A minibinder against a Pseudoalteromonas GGDEF domain-containing protein

The surface our binder covers is mostly helix, with some neighbouring strands, and it mixes hydrophobic side chains with charged ones. It belongs to a GGDEF domain-containing protein from Pseudoalteromonas, of which we may be seeing just one domain. Every structure and binding outcome here is computed, and none has been measured.

Here is the target: MKKRLQKTLRECIKHNKHLVLMMIDLDKFKPINDTYGHEAGDKVLIETAHRFKTLFHEQNDMCIRLGGDEFIVARQVNTFNKAATLEQATTLLKELQQQVSISNTKTCAVGASIGIAVAPTDGTELHELMHNGDKTLYHVKETGRGKVAFYDDIKN

And here is the starting minibinder, 66 residues long: NKEEMELIRLVLEVNYGVDPNSEEPYEEYLSEEDRQQFYAFLSRQLGDLSEEEFDQLLAEYREYIQ

Predicted structure:
């Protein structure tokens, strides 16, 4: 996992490209396992993975689960466009809010919180970039959840 | 079947970080612990799998991705 991200980040830096790193936490995922069992939780994770791959399906896109309810979407772009990136992340957020079928008769929904860090501006080393993305995600969770934020907007 | 093979592909790519564009076999991405967790996951989704059935599914997957 980190090997792929490190390689991609190095290529972005080498070729004067940008890496958009979206750190994603599924709100309320743990209660789904507790209430409906692990089979239901698995179905939520599978559908979530499908949604990521549907929206971020380009060759330069990566969708990776870190563990539990945490995911990364990484997108390599030649030119960073903050407005376009916000639109992409907002579309992802809306998609993640949709109901997921967990049985023939039951659906559930998870929320999501998204923190975005962009190389090289927000870091040129993977650990730095991920740290800043995580700080942004933490800020989102502390300020109400269910939204997108950029590290550039919350740093001091 | 095809649905099972696509489920395996999705889980390997997303949960275990398998690069679909790499020549490295997917086995290089999995620790022994990862393999056991993957087995448990597939057993929950596809119905109780013996270790033999799991190995057969992975053999089918190997052919599917060629």
């Amino acid at each position: 996992m980190k090997k792929r991200l490190q390689k991609t980040l190095r290529e972005c830096i080498k070729h004067n490209k940008h890496l958009v790193l979206m750190m994603i936490d599924l709100d309320k995922f743990k209660p789904i396992n507790d209430t409906y069992g692990h089979e239901a939780g698995d179905k939520v994770l599978i559908e979530t993975a499908h949604r990521f791959k549907t929206l971020f399906h380009e060759q330069n896109d990566m969708c990776i689960r870190l563990g539990g309810d945490e995911f990364i979407v990484a997108r390599q772009v030649n030119t960073f466009n903050k407005a376009a990136t916000l639109e992409q992340a907002t579309t992802l957020l809306k998609e993640l809010q949709q109901q997921v079928s967990i049985s023939n008769t039951k659906t559930c929904a998870v929320g999501a919180s998204i923190g975005i860090a962009v190389a090289p501006t927000d870091g040129t080393e993977l650990h730095e970039l991920m740290h800043n993305g995580d700080k942004t995600l933490y800020h989102v969770k502390e300020t109400g959840r269910g939204k997108v934020a950029f590290y550039d907007d919350i740093k001091n | 079947n095809k649905e099972e093979m696509e489920l395996i592909r999705l889980v390997l790519e997303v949960n275990y970080g398998v690069d679909p564009n790499s020549e490295e076999p997917y086995e290089e991405y999995l620790s022994e612990e990862d393999r056991q967790q993957f087995y448990a996951f597939l057993s929950r989704q596809l119905g109780d799998l013996s270790e033999e059935e799991f190995d057969q599914l992975l053999a089918e997957y190997r052919e599917y991705i060629q």

The binder's first helix lies against the target's Ile46, Ala49, His50 and Lys53, its second meets Asp42 and Ile46, and a loop reaches Arg4. All swaps are in the binder, and each design is built on and compared with the best so far, the working design.

We begin with serine in place of Asn1, a loop residue with no lasting target contact. Under this swap, predicted affinity hardly moves. Serine finds no partner either, which probably explains the indifference.

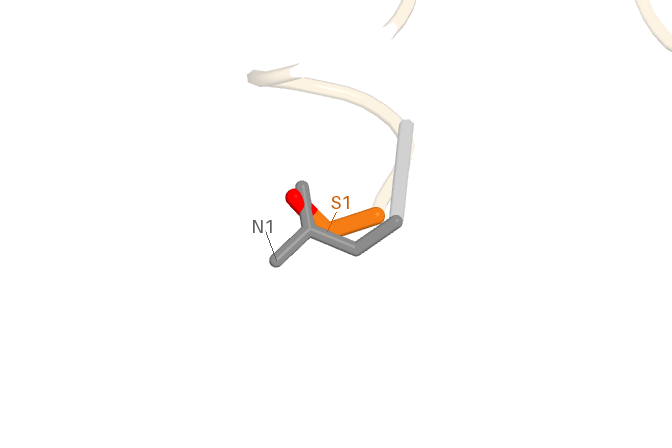
Serine in place of Asn1, with no target residue near enough to draw; in close-ups the old side chain is gray, the new one orange and target residues blue. Dashes in these pictures mark polar contacts in a single prediction; the discussion ignores those that don't recur across predictions.

Next come glycine in place of Asn1, glutamate in place of Leu10, phenylalanine in place of Tyr16 and methionine in place of Leu58. Only Leu10, on the first helix, has steady partners: the target's Ala49 and His50. With these in place, predicted binding is weaker than for the working design. No reliable complex emerges, and we cannot single out a cause.

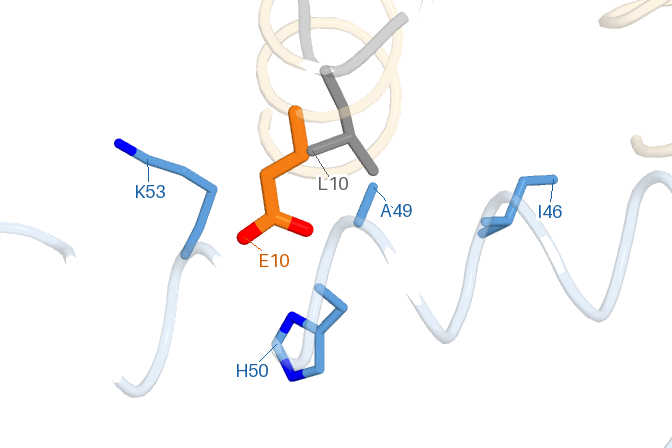
Glutamate in place of Leu10, near the target's Ile46, Ala49, His50 and Lys53.

Now take phenylalanine in place of Glu13, on the first helix, and tyrosine in place of Asp19, in the loop. The old residues form salt bridges with the target's Lys53 and Arg4, respectively. This mutant is expected to bind less avidly than the working design. Its placement is uncertain, but neither ring can supply a negative charge, which may be the cost.

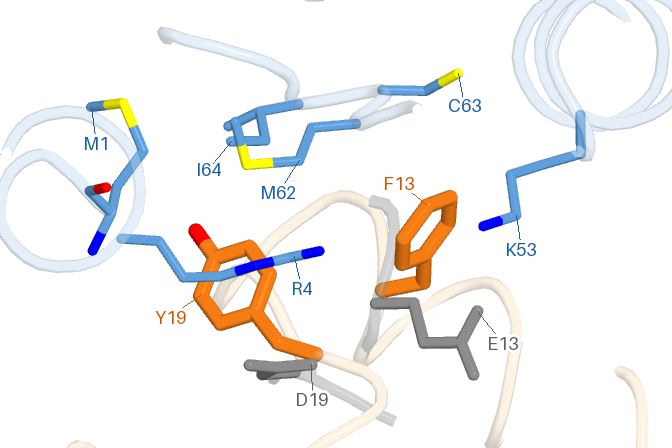
Phenylalanine in place of Glu13 and tyrosine in place of Asp19, overlaid on the earlier pose near the target's Arg4, Lys53 and Cys63.

The next design has leucine in place of Arg9, a first-helix residue without a steady target partner. Compared with the working design, it shows a predicted loss of affinity. The binder has no dependable position, and the contacts do not explain why.

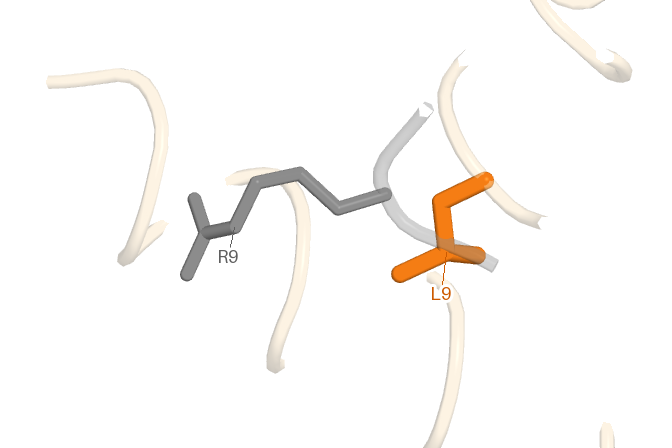
Leucine in place of Arg9, with no target residue near enough to draw.

Here we have arginine in place of Glu4, glutamate in place of Leu10, glutamine in place of Asn15 and aspartate in place of Glu27. Leu10 rests on the target's Ala49 and His50, Asn15 grazes its Arg65, and the others make no regular contact. The prediction is a looser binder than the working design. With the complex unresolved, the blame stays shared.

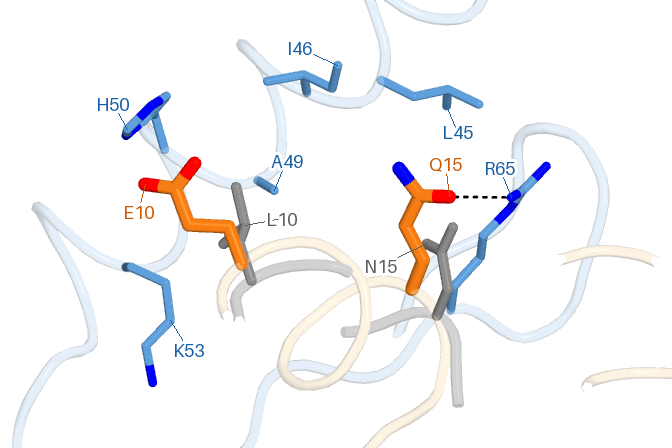
Glutamate in place of Leu10 and glutamine in place of Asn15, near the target's Leu45, Ala49, His50 and Arg65.

Consider leucine in place of Glu13, with lysine in place of Arg44 on the second helix. The originals pair with the target's Lys53 and Asp42, respectively. Under these swaps, computed affinity moves downward. The binding geometry is unsettled; leucine gives up a charge, and lysine may pair less well than arginine's broad tip, so either could matter.

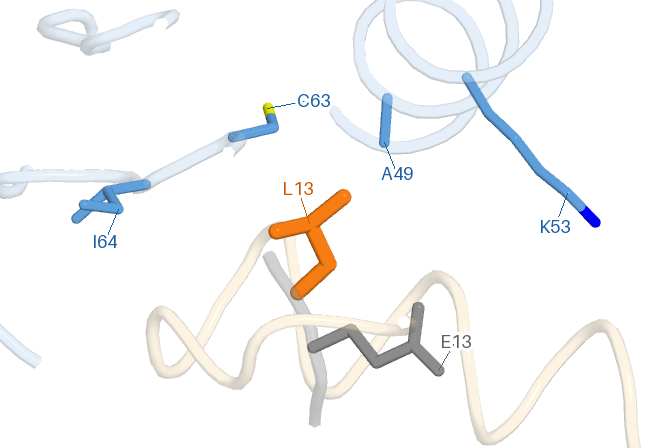
Leucine in place of Glu13, near the target's Ala49, Lys53, Cys63 and Ile64.

We turn to lysine in place of Tyr39, a second-helix residue that stays clear of the target. With lysine there, modelled binding is about the same as for the working design. It stays clear too, so the interface probably takes little notice.

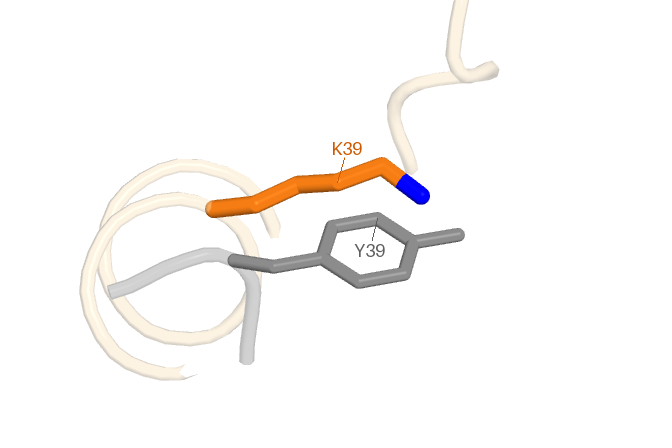
Lysine in place of Tyr39, with no target residue near enough to draw.

Next door, we try leucine in place of Phe38, also without a steady target contact. This mutant is expected to bind much as the working design does. Leucine gains no partner, and the binder's Val14 slips off the target's Lys53, apparently at little cost.

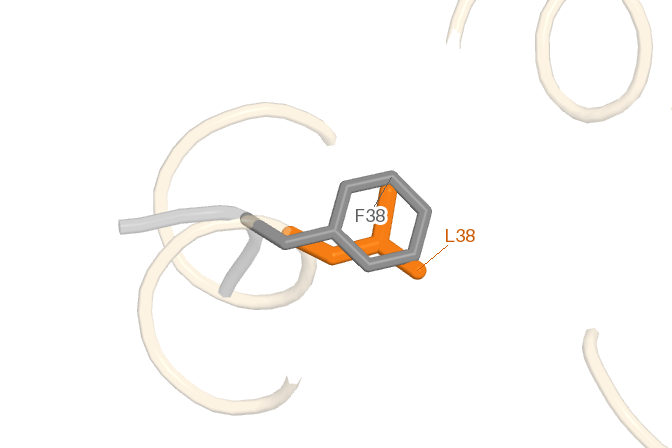
Leucine in place of Phe38, with no target residue near enough to draw.

Further along that helix comes lysine in place of Gln45, which lies against the target's Asp42 and Ile46. Relative to the working design, the model shows a loss of affinity. It offers no trustworthy arrangement. Although Asp42 might seem to invite a positive charge, the target's Lys43 is also close and may repel it.

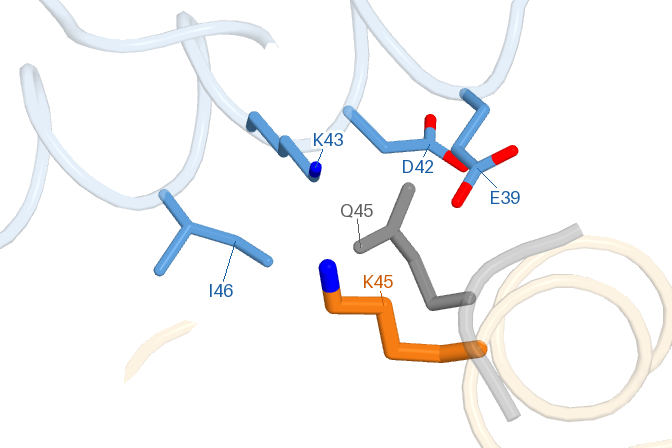
Lysine in place of Gln45, near the target's Glu39, Asp42, Lys43 and Ile46.

Now we have tryptophan in place of Leu7, tyrosine in place of Val14, tryptophan in place of Gly17 and histidine in place of Arg44. Leu7 covers the target's Ile46, Gly17 brushes its Arg4, and Arg44 pairs with its Asp42. Val14 sits against the target's Ala49, Lys53 and Phe71, with a backbone-to-backbone hydrogen bond to Arg65. This binder is predicted to be looser than the working design. No clear docking results; crowding by large rings and a lost salt bridge are both plausible reasons.

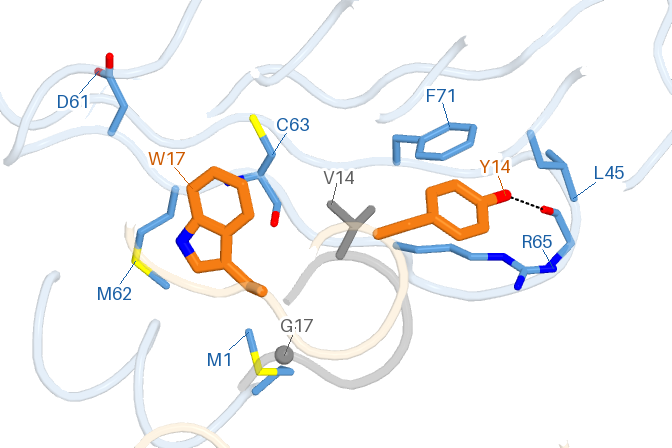
Tyrosine in place of Val14 and tryptophan in place of Gly17, near the target's Leu45, Cys63, Arg65 and Phe71.

Another design combines arginine in place of Val14, asparagine in place of Asp19, valine in place of Phe41 and phenylalanine in place of Gln45. Val14 occupies the patch around the target's Ala49, Asp19 pairs with its Arg4, and Phe41 and Gln45 both meet its Asp42 and Ile46. Under these swaps, predicted affinity falls. The complex is uncertain, though placing arginine near the target's Lys53 and Arg65 is one possible problem.

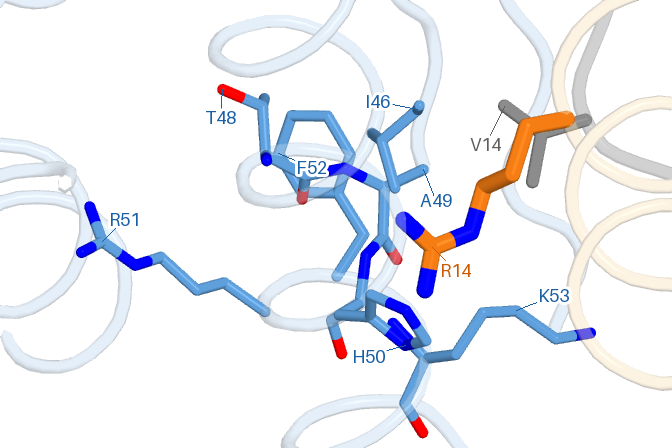
Arginine in place of Val14, overlaid on the earlier pose near the target's Ala49, His50 and Lys53.

Take glutamate in place of Leu10, this time with leucine in place of Phe41. The old side chains touch the target's Ala49 and His50, and its Asp42 and Ile46, respectively. With this pair in place, predicted binding roughly matches the working design. Glu10 hydrogen-bonds to the target's His50 and leans on Lys53, Leu41 keeps only Ile46, and the binder's Arg44 reaches the target's Glu39. Gains may offset losses, and glutamate alone need not explain the earlier setbacks.

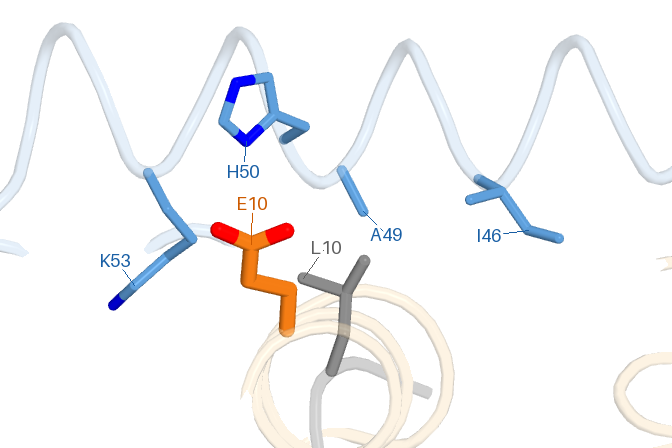
Glutamate in place of Leu10, beside the target's Ile46, Ala49, His50 and Lys53.

Then comes tyrosine in place of Leu10, alone, again at the contact with the target's Ala49 and His50. The mutant is expected to bind less avidly than the working design. We get no convincing complex; perhaps a rigid ring fits poorly where flexible side chains manage.

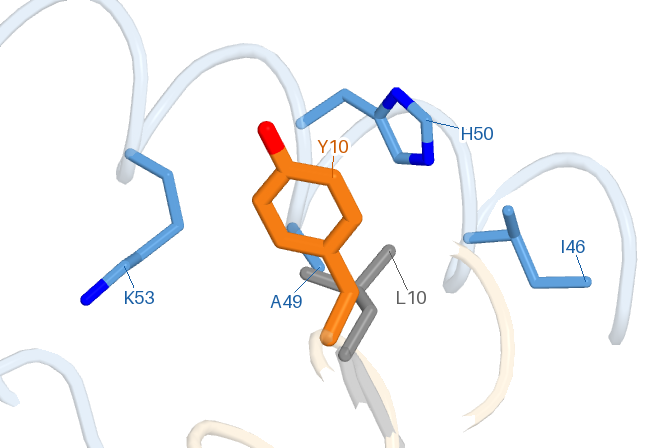
Tyrosine in place of Leu10, near the target's Ile46, Ala49, His50 and Lys53.

Now try methionine in place of Phe41, which rests on the target's Asp42 and Ile46, and glutamate in place of Arg62, a third-helix residue off the interface. Compared with the working design, this binder shows a predicted gain in affinity, and both swaps carry forward. Met41 keeps the same partners, while the binder's Gln45 adds a hydrogen bond to the backbone of the target's Glu39 and touches Lys43. Flexible methionine may let the helix settle, but Glu62, though it makes no contact, could also contribute.

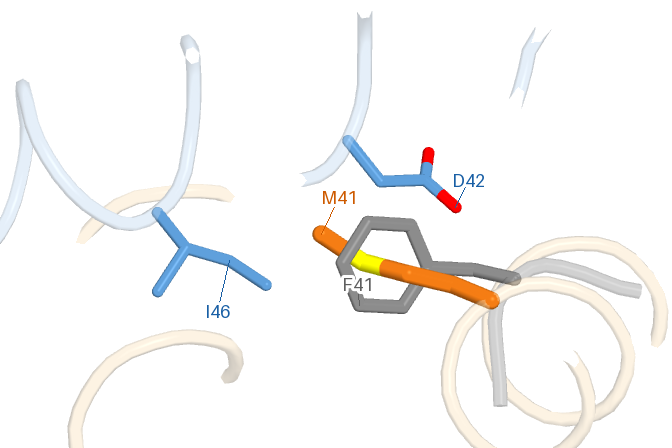
Methionine in place of Phe41, beside the target's Asp42 and Ile46.

Back on the first helix, we put leucine in place of Asn15, which only skims the target's Met1 and Arg65. The binder is predicted to be far tighter and becomes the working design. Leu15 nestles against the target's Leu45, Ala49, Arg65 and Phe71, and the binder's Val11 now reaches Ile46. Meanwhile the binder's Val14 leaves Phe71, and its Gln45 leaves Asp42 and Lys43. Leucine probably fills a largely hydrophobic hollow that polar asparagine could not use.

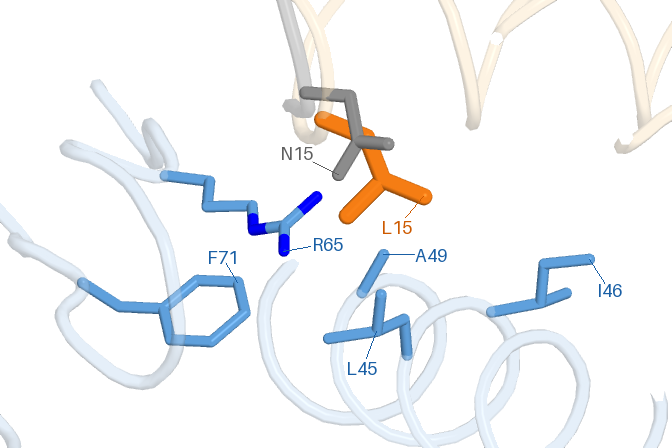
Leucine in place of Asn15, among the target's Leu45, Ile46, Ala49, Arg65 and Phe71.

Next are isoleucine in place of Leu10 and leucine in place of Glu13. Leu10 now lies on the target's Ala49, His50 and Lys53, while Glu13 only brushes Lys53, Cys63 and Ile64. Under these swaps, modelled affinity declines. Ile10 keeps the same partners and Leu13 rests on Lys53, so the contacts offer little explanation.

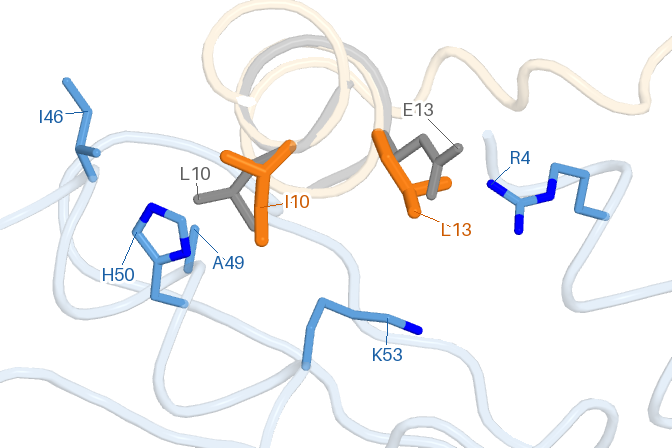
Isoleucine in place of Leu10 and leucine in place of Glu13, near the target's Ala49, His50 and Lys53.

Here we have isoleucine in place of Val11, aspartate in place of Glu27, glutamine in place of Tyr29 and methionine in place of Leu58. Only Val11, on the first helix, steadily touches the target, at Ile46. With these in place, predicted binding is stronger, and all four join the working design. Ile11 stays on Ile46 and the others remain off the interface. Its extra carbon may improve the fit, but no design tests that separately.

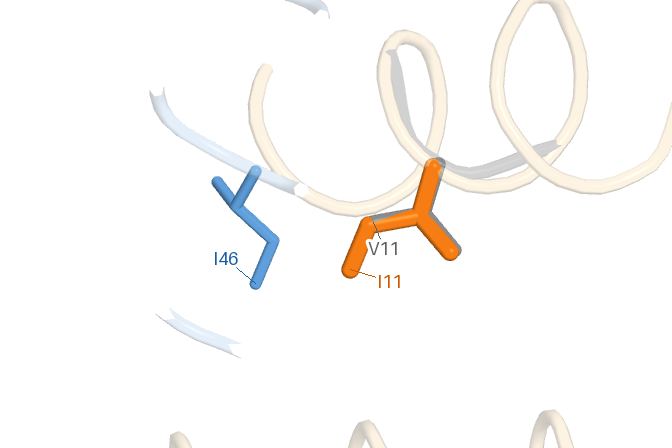
Isoleucine in place of Val11, beside the target's Ile46.

Consider phenylalanine in place of Leu10 and tryptophan in place of Leu15. Leu10 covers the target's Ala49, His50 and Lys53, and Leu15 meets its Leu45, Ile46, Ala49, Arg65 and Phe71. This mutant is expected to bind far less avidly than the working design. Both positions lose Ala49, and Trp15 keeps only Leu45 and Arg65, although the binder's Glu13 regains its salt bridge to Lys53. The rings seem too bulky to sit closely.

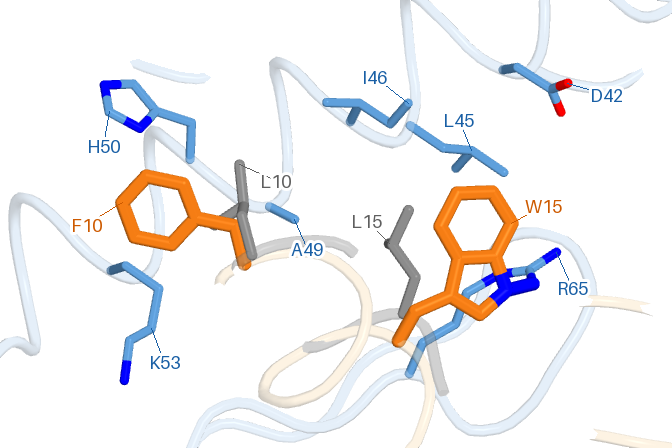
Phenylalanine in place of Leu10 and tryptophan in place of Leu15, near the target's Leu45, Ala49, His50 and Arg65.

We also try threonine in place of Val14, alanine in place of Asp19, and glutamine in place of both Met41 and Arg44. On the target, Val14 touches Ala49, Lys53 and Cys63, Asp19 pairs with Arg4, and Met41 meets Asp42 and Ile46. Arg44 pairs with the target's Asp42 while resting on His38 and Glu39. Against the working design, this binder shows a large predicted loss of affinity, and the swaps are dropped. Thr14 keeps the backbone bond to Arg65 but loses Lys53, and the salt bridges disappear. Gln41 hydrogen-bonds to Asp42 and Gln44 to the backbone of Glu39, but Ile46 loses contact with the binder's positions 41 and 7. The new hydrogen bonds probably cannot repay the lost charge pairing and hydrophobic cover.

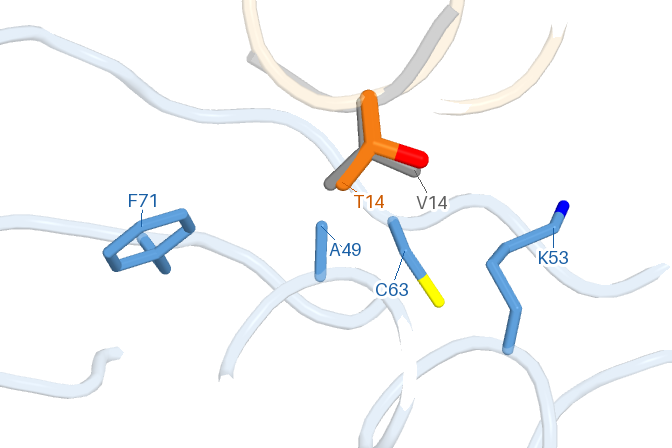
Threonine in place of Val14, near the target's Ala49, Lys53, Cys63 and Phe71.

The best design overall therefore carries Ile11, Leu15, Asp27, Gln29, Met41, Met58 and Glu62. It is predicted to bind far better than the start, with a confidently modelled interface.

Its sequence is: NKEEMELIRLILEVLYGVDPNSEEPYDEQLSEEDRQQFYAMLSRQLGDLSEEEFDQLMAEYEEYIQ

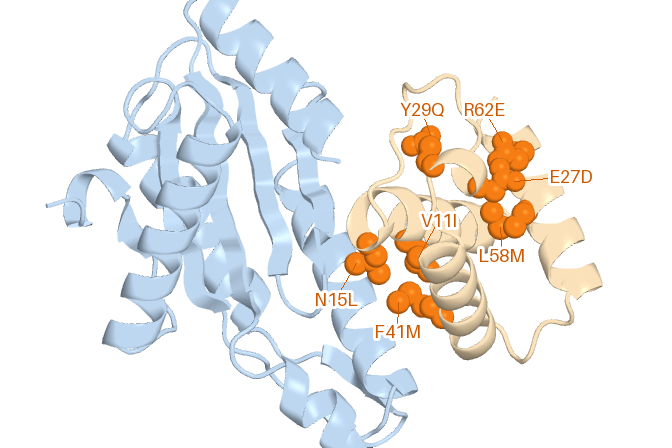
The whole final complex, with the target pale blue, the binder pale orange and side chains that differ from the start as orange spheres.

So what does this target want? The predictions favor medium-sized hydrophobic side chains along the binder's first helix. The clearest case is Leu15, in the hollow formed by the target's Leu45, Ile46, Ala49, Arg65 and Phe71. The binder's Leu10 and Val14 cover the area around Ala49, with Val14 also bonding to the backbone of Arg65. Its Leu7, Ile11, Met41 and neutral Gln45 gather around the target's Ile46.

At the edges, the predictions favor keeping the binder's Asp19 opposite the target's Arg4, Arg44 opposite Asp42, and Glu13 near Lys53, though none was changed alone. They disfavor tyrosine at binder position 10, lysine at 45 and, for unclear reasons, leucine at 9. With less certainty, since the swaps came in groups, they also argue against large rings at 7, 14 and 15, and against polar replacements at 14 and 41.